# Minibinder mutants against a bacterial glutathione peroxidase

The target is a bacterial glutathione peroxidase.

Target sequence: MTIFAVDIHALSGGPAEMDRYRGHVVLVVNVASRCGLTPQYAGLQRLADTYADRGLVVLGVPCNQFASQEPGSAAEIEEFCQASYGVTFPLTEKVDVNGPGRHPLYRALVGDGPDIQWNFEKFVVGPDGAVAARFAPQTDPQDEELVAVIEKLLPSGHPATAPDRTEDGPLSRG

Starting binder sequence: QTFDELASEIDDFLMFDEKYMSSADFDRFIELYNAGDEEGFKRFIDEYLRNNPEVARRLEEWRRRRQ

Backbone model:
């Protein structure tokens, strides 16, 4: 099962419609609002802005499993992300990423690999749904290796369009 | 103070900035937390602060500001 076939809700409610991301490179990151790594939201937003028109989707997955650093309701999380970091990339509902209650999204991402270590662990998923790379929580969103993997997977050797700087709706894909 | 509260407090104070804790030390922090080894985690933090007295003083000051 690829991430594109997974049922999960958007943070705002309703289905996240993961199948719409087929053919995109997807950077999946488990996130939290009260973590020492929470400032990485700025770099994640920059990736989303830079690569939107080239087929990158950044997908944030709130999770409270690491030191209870995402305790808030969906509304509180959404308000924090917008107000503090201007987040426009999609966020899912809050889920477990480890343990017996692990969401099928993280079953698909992790497979037989190690559990998620902390907030802000990163998976780069290719257009066909294969997990191409996994990066530790400490890896900056602008890390050269992470960006290089994304660039390699983006579908075209020539620009498709200029980035859309004016039309980020209430959630980029929803 | 619960284990999660302690881990969150230390993480929040230390920030991911190698000035206060190296990547290797943060990896150990994560490992002990994820193992559920509260006593090992506390020993690690105590030893870390003993070996880094300036950080220990700053942590005490930071805690006071939050009280």
């Amino acid at each position: 099962m690829t991430i594109f076939a997974v049922d999960i809700h958007a943070l705002s409610g309703g289905p996240a419609e993961m199948d719409r991301y087929r053919g995109h490179v997807v950077l999946v990151v488990n996130v939290a609002s009260r973590c020492g790594l929470t400032p990485q939201y700025a770099g994640l937003q920059r990736l989303a802005d830079t690569y939107a028109d080239r087929g990158l989707v950044v997908l944030g997955v709130p999770c409270n499993q690491f030191a209870s650093q995402e305790p808030g309701s969906a509304a509180e999380i959404e308000e924090f992300c917008q107000a503090s970091y201007g987040v426009t990339f999609p966020l899912t509902e809050k889920v477990d990423v480890n343990g017996p209650g692990r969401h099928p999204l993280y079953r698909a991402l992790v497979g037989d690999g190690p559990d998620i270590q902390w907030n802000f662990e990163k998976f780069v998923v290719g257009p066909d749904g294969a997990v191409a790379a996994r990066f530790a929580p400490q890896t900056d969103p602008q890390d050269e290796e992470l960006v290089a993997v994304i660039e390699k997977l983006l579908p075209s050797g020539h620009p498709a369009t200029a980035p859309d700087r004016t039309e980020d709706g209430p959630l980029s894909r929803g | 103070q619960t284990f999660d509260e302690l881990a969150s407090e230390i993480d929040d104070f230390l920030m991911f900035d190698e000035k206060y804790m190296s990547s290797a030390d943060f990896d150990r922090f994560i490992e002990l937390y994820n193992a559920g080894d509260e006593e090992g985690f506390k020993r690690f933090i105590d030893e870390y602060l003993r070996n880094n007295p300036e950080v220990a003083r700053r942590l005490e000051e930071w805690r006071r500001r939050r009280q």

Every structure and outcome here is computed rather than measured, so a mutant's rank reflects its predicted interface and no laboratory test.

## Mutant 1: Ser8 to His

Ser8, in the binder's first helix, lies against the target's Gln69 and hydrogen bonds to it. What happens when histidine takes its place?

The mutant ranks far lower than the starting design, which remains the reference, meaning the best design so far. His8 still touches Gln69, but its hydrogen bond goes to the backbone of the target's Ala67. The ring is probably too bulky to reproduce serine's close polar fit.

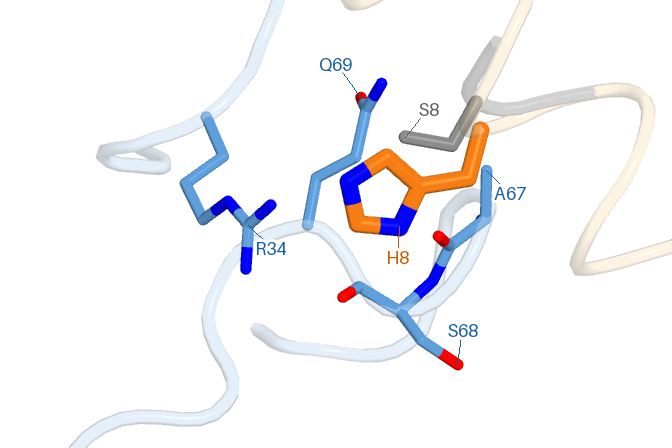
Ser8 to His, with the old side chain in gray, the new one in orange, and the target's Arg34, Ala67, Ser68 and Gln69 in blue. The close-ups each come from a single predicted structure, whose polar contacts are dashed; the text goes by what most predictions agree on, which may be fewer bonds.

## Mutant 2: Asp11 to Leu

Asp11, in the first helix, hydrogen bonds to the target's Gln69 and Gly36 backbone and rests against its Trp118. How does a nonpolar leucine fare here?

The predicted effect is strongly negative. Leu11 keeps only the Trp118 contact, and the binder shifts. Its Asp12 takes over the bonds to Gly36 and Gln69, while its Phe26 and Phe29 leave Trp118 and its Asp27 loses a hydrogen bond to the target's Gln138. Polar bonding at position 11 appears to hold the binder in register.

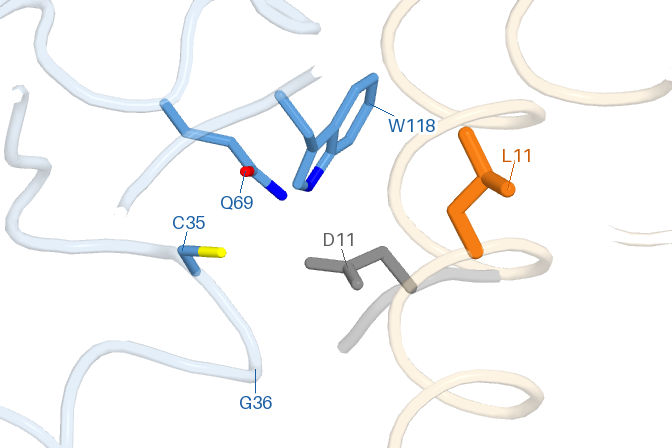
Asp11 to Leu, with the target's Cys35, Gly36, Gln69 and Trp118.

## Mutant 3: Phe26 to Tyr

Phe26, in the binder's second helix, sits against the target's Trp118 and Gln138. What does adding tyrosine's hydroxyl do?

This mutant ranks lower. Tyr26 touches the target's Leu37 and Gln138, and a hydrogen bond to Trp118 replaces the packing there. The binder's Asp11 also loses contact with Trp118, and its Ile30 with the target's Gln117. The new bond seems a poor trade for nonpolar contact with the tryptophan.

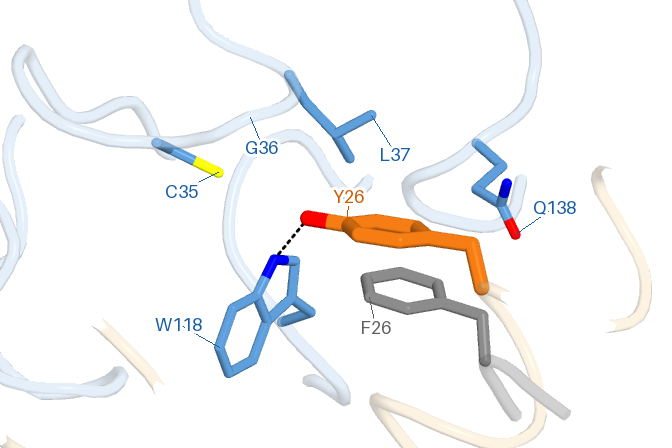
Phe26 to Tyr, with target residues including Leu37, Trp118 and Gln138.

## Mutant 4: Tyr33 to Arg

Tyr33, in the second helix, contacts the target's Phe66, Ala67 and Trp118 and hydrogen bonds to the Ala67 backbone. How does the design respond to arginine?

It ranks far lower. The prediction cannot place this binder reliably, so its new contacts are unknown. A flexible, charged side chain is presumably ill suited to a site lined with aromatic rings.

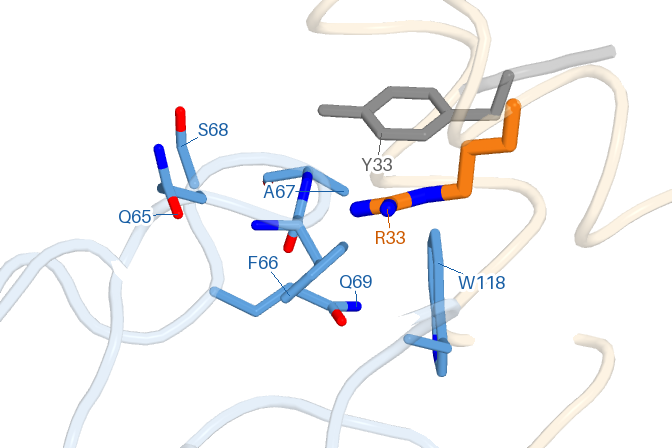
Tyr33 to Arg, overlaid on the reference's pose, with target residues including Phe66, Ala67 and Trp118.

## Mutant 5: Phe29 to Tyr

Phe29, also in the second helix, leans on the target's Trp118. What follows if it becomes tyrosine?

The predicted effect is large and negative. Tyr29 still meets Trp118, so the contacts do not explain the drop. One possibility is that the hydroxyl is buried without a bonding partner.

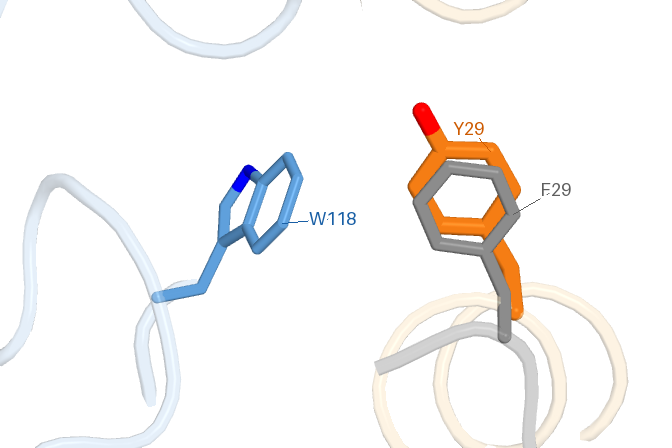
Phe29 to Tyr, with the target's Trp118.

## Mutant 6: Asp12 to Gln

Asp12, in the first helix, makes no consistent contact with the target. What does a longer, neutral glutamine do here?

The mutant ranks far higher and becomes the reference. Gln12 hydrogen bonds to the backbone of the target's Arg34 and lies against Arg34 and Cys35. Its extra length probably brings the loop within reach, and its amide can donate a hydrogen bond, which a charged aspartate side chain cannot.

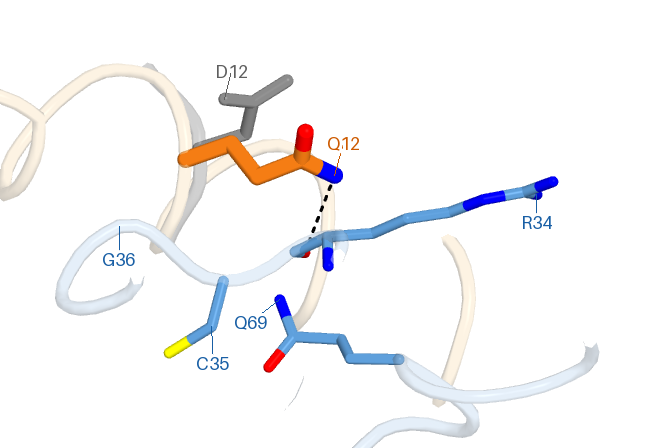
Asp12 to Gln, with the target's Arg34, Cys35, Gly36 and Gln69.

## Mutant 7: Phe16 to Gly

Phe16, in a binder loop, rests on the target's Pro39. What is the effect of glycine, which has no side chain?

The predicted effect is positive, and Gly16 joins Gln12 in the reference. The glycine only grazes the target's Gly36, so added contact does not account for the gain. Its backbone freedom, or the removal of a bulky ring, may let the loop settle more comfortably.

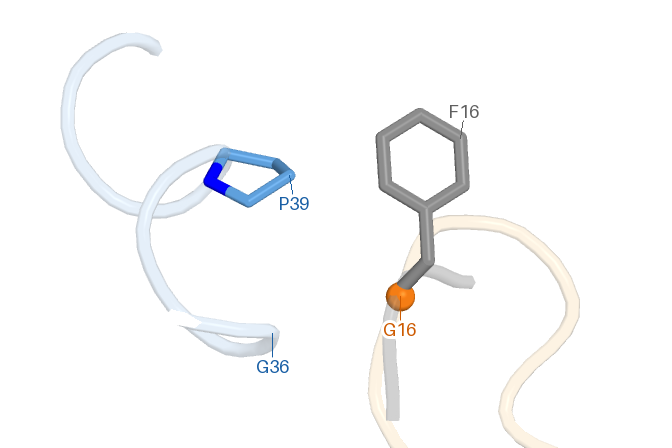
Phe16 to Gly, with the target's Gly36 and Pro39.

## Mutant 8: Ile30 to Ala

Ile30, in the second helix, touches the target's Gln117 and Trp118. What happens when it is trimmed to alanine?

The rank is about the same, and the reference keeps Ile30. Ala30 reaches only Gln117, and the binder's Ser23 and Asp27 lose their hydrogen bonds to the target's Gln138. Meanwhile, binder Asp4 meets target Ser68, binder Met15 meets Gln138, and binder Asp11 hydrogen bonds to Trp118. These gains may offset the losses.

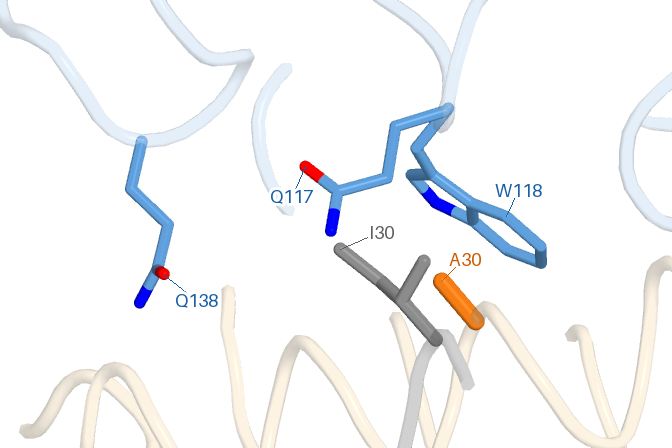
Ile30 to Ala, with the target's Gln117, Trp118 and Gln138.

## Mutant 9: Ser23 to Asp

Ser23, in the second helix, has a backbone hydrogen bond to the target's Gln138. How does a negatively charged aspartate compare?

The predicted effect is roughly neutral, so Ser23 stays. Asp23 makes only faint contact with Gln138, which suggests that the original bond contributes little.

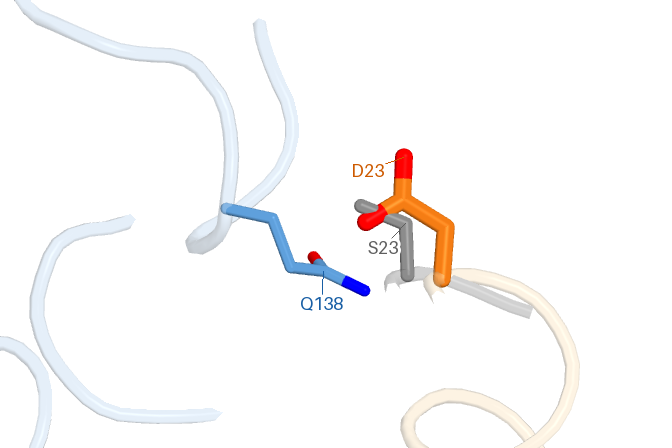
Ser23 to Asp, with the target's Gln138.

## Mutant 10: Gly16 to Pro

The binder's loop residue Gly16 just brushes the target's Gly36. What does proline's rigid ring do in its place?

The mutant ranks lower. Pro16 makes fuller contact with Gly36, while the binder's Ser23 loses its bond to the target's Gln138. With glycine ahead of both phenylalanine and proline, this loop seems to benefit more from flexibility or small size than from contact.

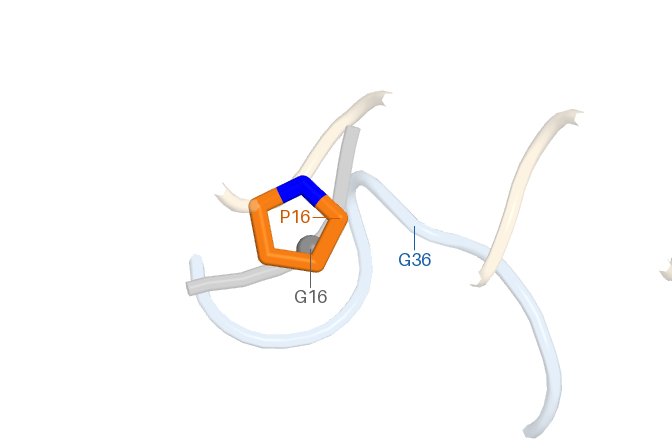
Gly16 to Pro, with the target's Gly36.

## Mutant 11: Ser23 to Asn

The binder's Ser23 bonds to the target's Gln138 through its backbone. What if its side chain becomes asparagine's neutral amide?

The rank hardly moves, and the change is not kept. Asn23 lies against Gln138 without the hydrogen bond. Serine, aspartate and asparagine fare alike, so the position appears tolerant of small polar residues.

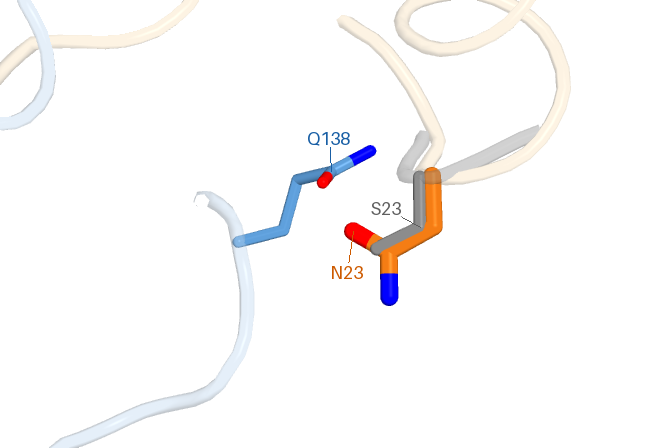
Ser23 to Asn, with the target's Gln138.

## Mutant 12: Tyr33 to Met

The binder's Tyr33 spans the target's Phe66, Ala67 and Trp118 and bonds to the Ala67 backbone. How does flexible, nonpolar methionine perform?

Here the predicted effect is negative. Met33 retains only Trp118, and the bond from binder Ser23 to target Gln138 also goes. Taken with the arginine mutant, this suggests that the site favors a broad ring with a polar tip.

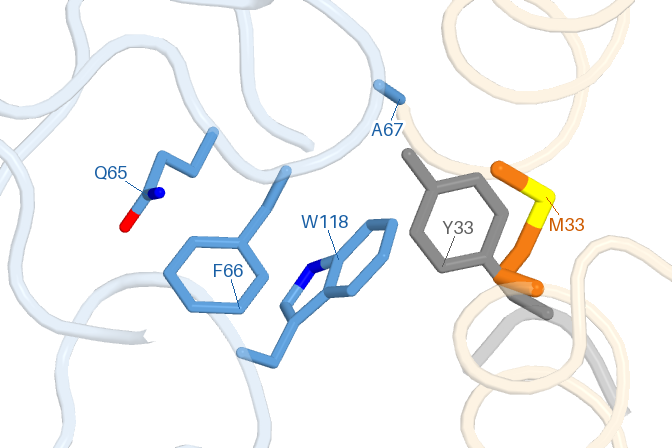
Tyr33 to Met, with the target's Gln65, Phe66, Ala67 and Trp118.

## Mutant 13: Ser8 to Asp

The binder's Ser8 touches and hydrogen bonds to the target's Gln69. What comes of placing an aspartate there?

The design ranks lower than the reference. Asp8 preserves the Gln69 interactions and adds a salt bridge to the target's Arg34, but the binder's Gln12 loses contact with the target's Cys35. The larger, charged group may disturb the fit of Gln12 by more than the salt bridge repays.

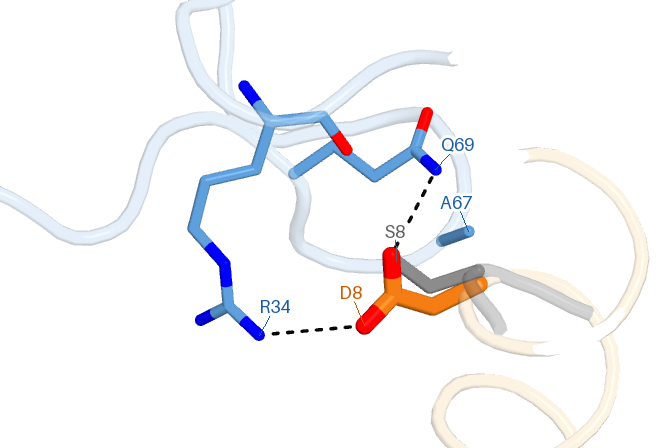
Ser8 to Asp, with the target's Arg34, Ala67 and Gln69.

## Mutant 14: Ser8 to Leu

The binder's Ser8 offers the target's Gln69 a hydrogen bond and a small contact surface. What happens with leucine's larger, nonpolar surface?

This mutant ranks far lower. Leu8 touches Gln69 without bonding to it, and binder Gln12 again parts from target Cys35. Every replacement tried is larger than serine, and those that lose the Gln69 bond fall furthest against their references, so size and bonding both seem to matter.

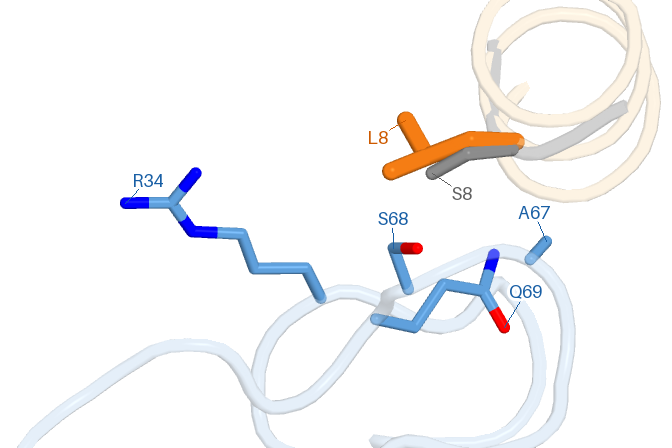
Ser8 to Leu, with the target's Arg34, Ala67, Ser68 and Gln69.

## Mutant 15: Asp11 to Ser

The binder's Asp11 bonds to the target's Gly36 backbone and Gln69 while touching Trp118. How does a shorter polar residue, serine, compare?

Its predicted effect is negative. Ser11 bonds to Gln69 and, backbone to backbone, to Gly36, but leaves Trp118. Binder Gln12 loses its bond to target Arg34 and its contact with Cys35, and binder Ser23 loses its bond to target Gln138.

New contacts form from the binder's Ser8 backbone, Met15 and Phe26 to the target's Gln69, Trp118 and Leu37, respectively, but apparently do not compensate. Aspartate probably combines the reach that serine lacks with the polarity that leucine lacks.

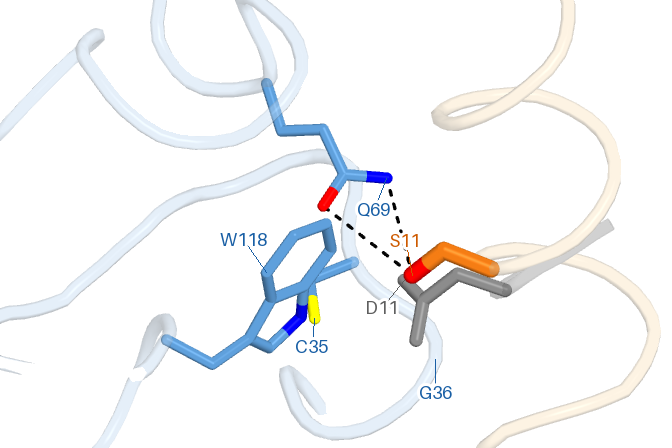
Asp11 to Ser, with the target's Cys35, Gly36, Gln69 and Trp118.

## Mutant 16: Phe26 to Leu

The ring of the binder's Phe26 contacts the target's Trp118 and Gln138. What does a smaller, still nonpolar leucine do?

The mutant ranks lower. Leu26 touches only Gln138, and the binder's Ser23 loses its bond to that residue. Leucine and tyrosine both give up packing against Trp118, which is likely phenylalanine's main contribution.

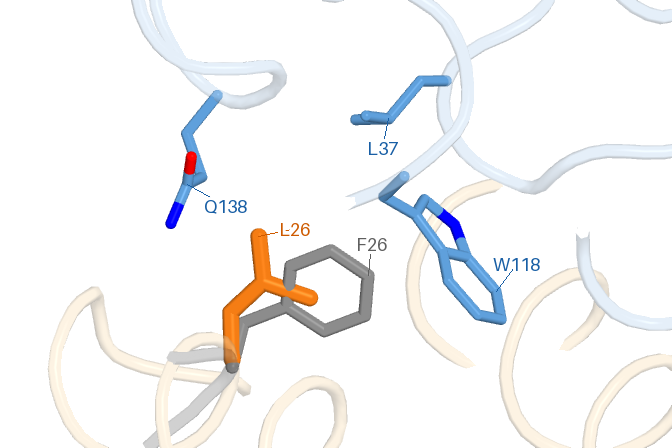
Phe26 to Leu, with the target's Leu37, Trp118 and Gln138.

## Mutant 17: Asn34 to Leu

Asn34, in the second helix, hydrogen bonds to the backbone of the target's Gln117. What happens with leucine, similar in size but nonpolar?

The rank is essentially unchanged, and Asn34 stays. Leu34 settles against the target's Phe66 and Gln117, and this packing may make up for the missing bond.

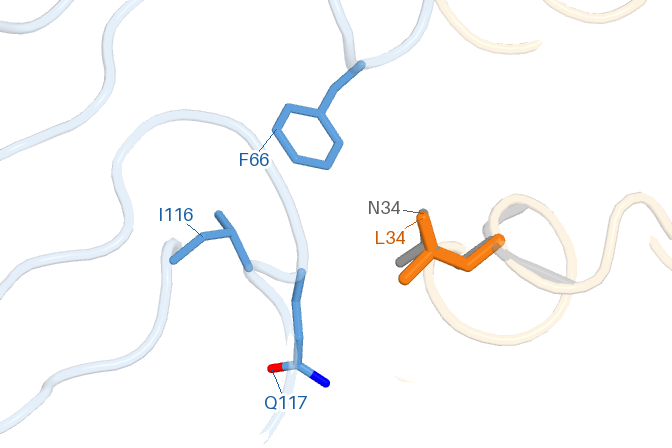
Asn34 to Leu, with the target's Phe66, Ile116 and Gln117.

## The final design

The best design overall is mutant 7, which carries Asp12 to Gln and Phe16 to Gly. It ranks far higher than the start, and its interface is predicted with confidence.

Final binder sequence: QTFDELASEIDQFLMGDEKYMSSADFDRFIELYNAGDEEGFKRFIDEYLRNNPEVARRLEEWRRRRQ

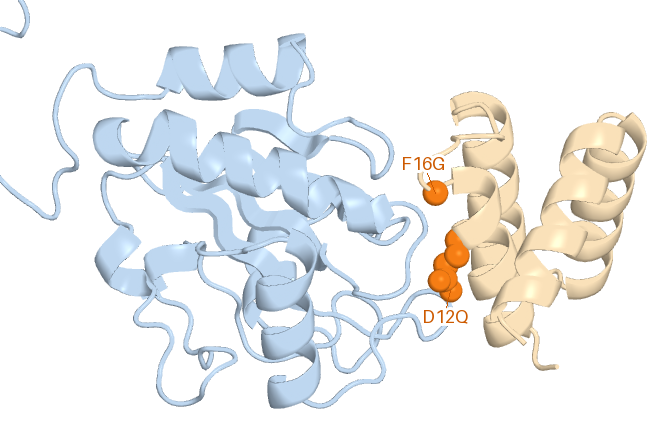
The whole final complex, with the target in pale blue, the binder in pale orange, and the side chains that differ from the start as orange spheres.

## What this target wants from a binder

Along the binder's first helix, the predictions favor polar side chains of well-matched length. A small Ser8 bonds to the target's Gln69, Asp11 links Gln69 with the target's Gly36 backbone, and Gln12 reaches the target's Arg34 and Cys35. In the loop that follows, they favor glycine at position 16 over phenylalanine or proline.

On the second helix, they favor aromatic residues around the target's Trp118: phenylalanine at 26 and 29, and tyrosine at 33, which also reaches the target's Phe66 and Ala67. Binder positions 23, 30 and 34 tolerate the changes tried.

The predictions argue against larger residues at 8, a shorter or nonpolar residue at 11, an added hydroxyl at 26 or 29, and loss of the ring at 26 or 33. An extra hydrogen bond or salt bridge does not ensure stronger predicted binding, particularly when existing packing is lost along with it.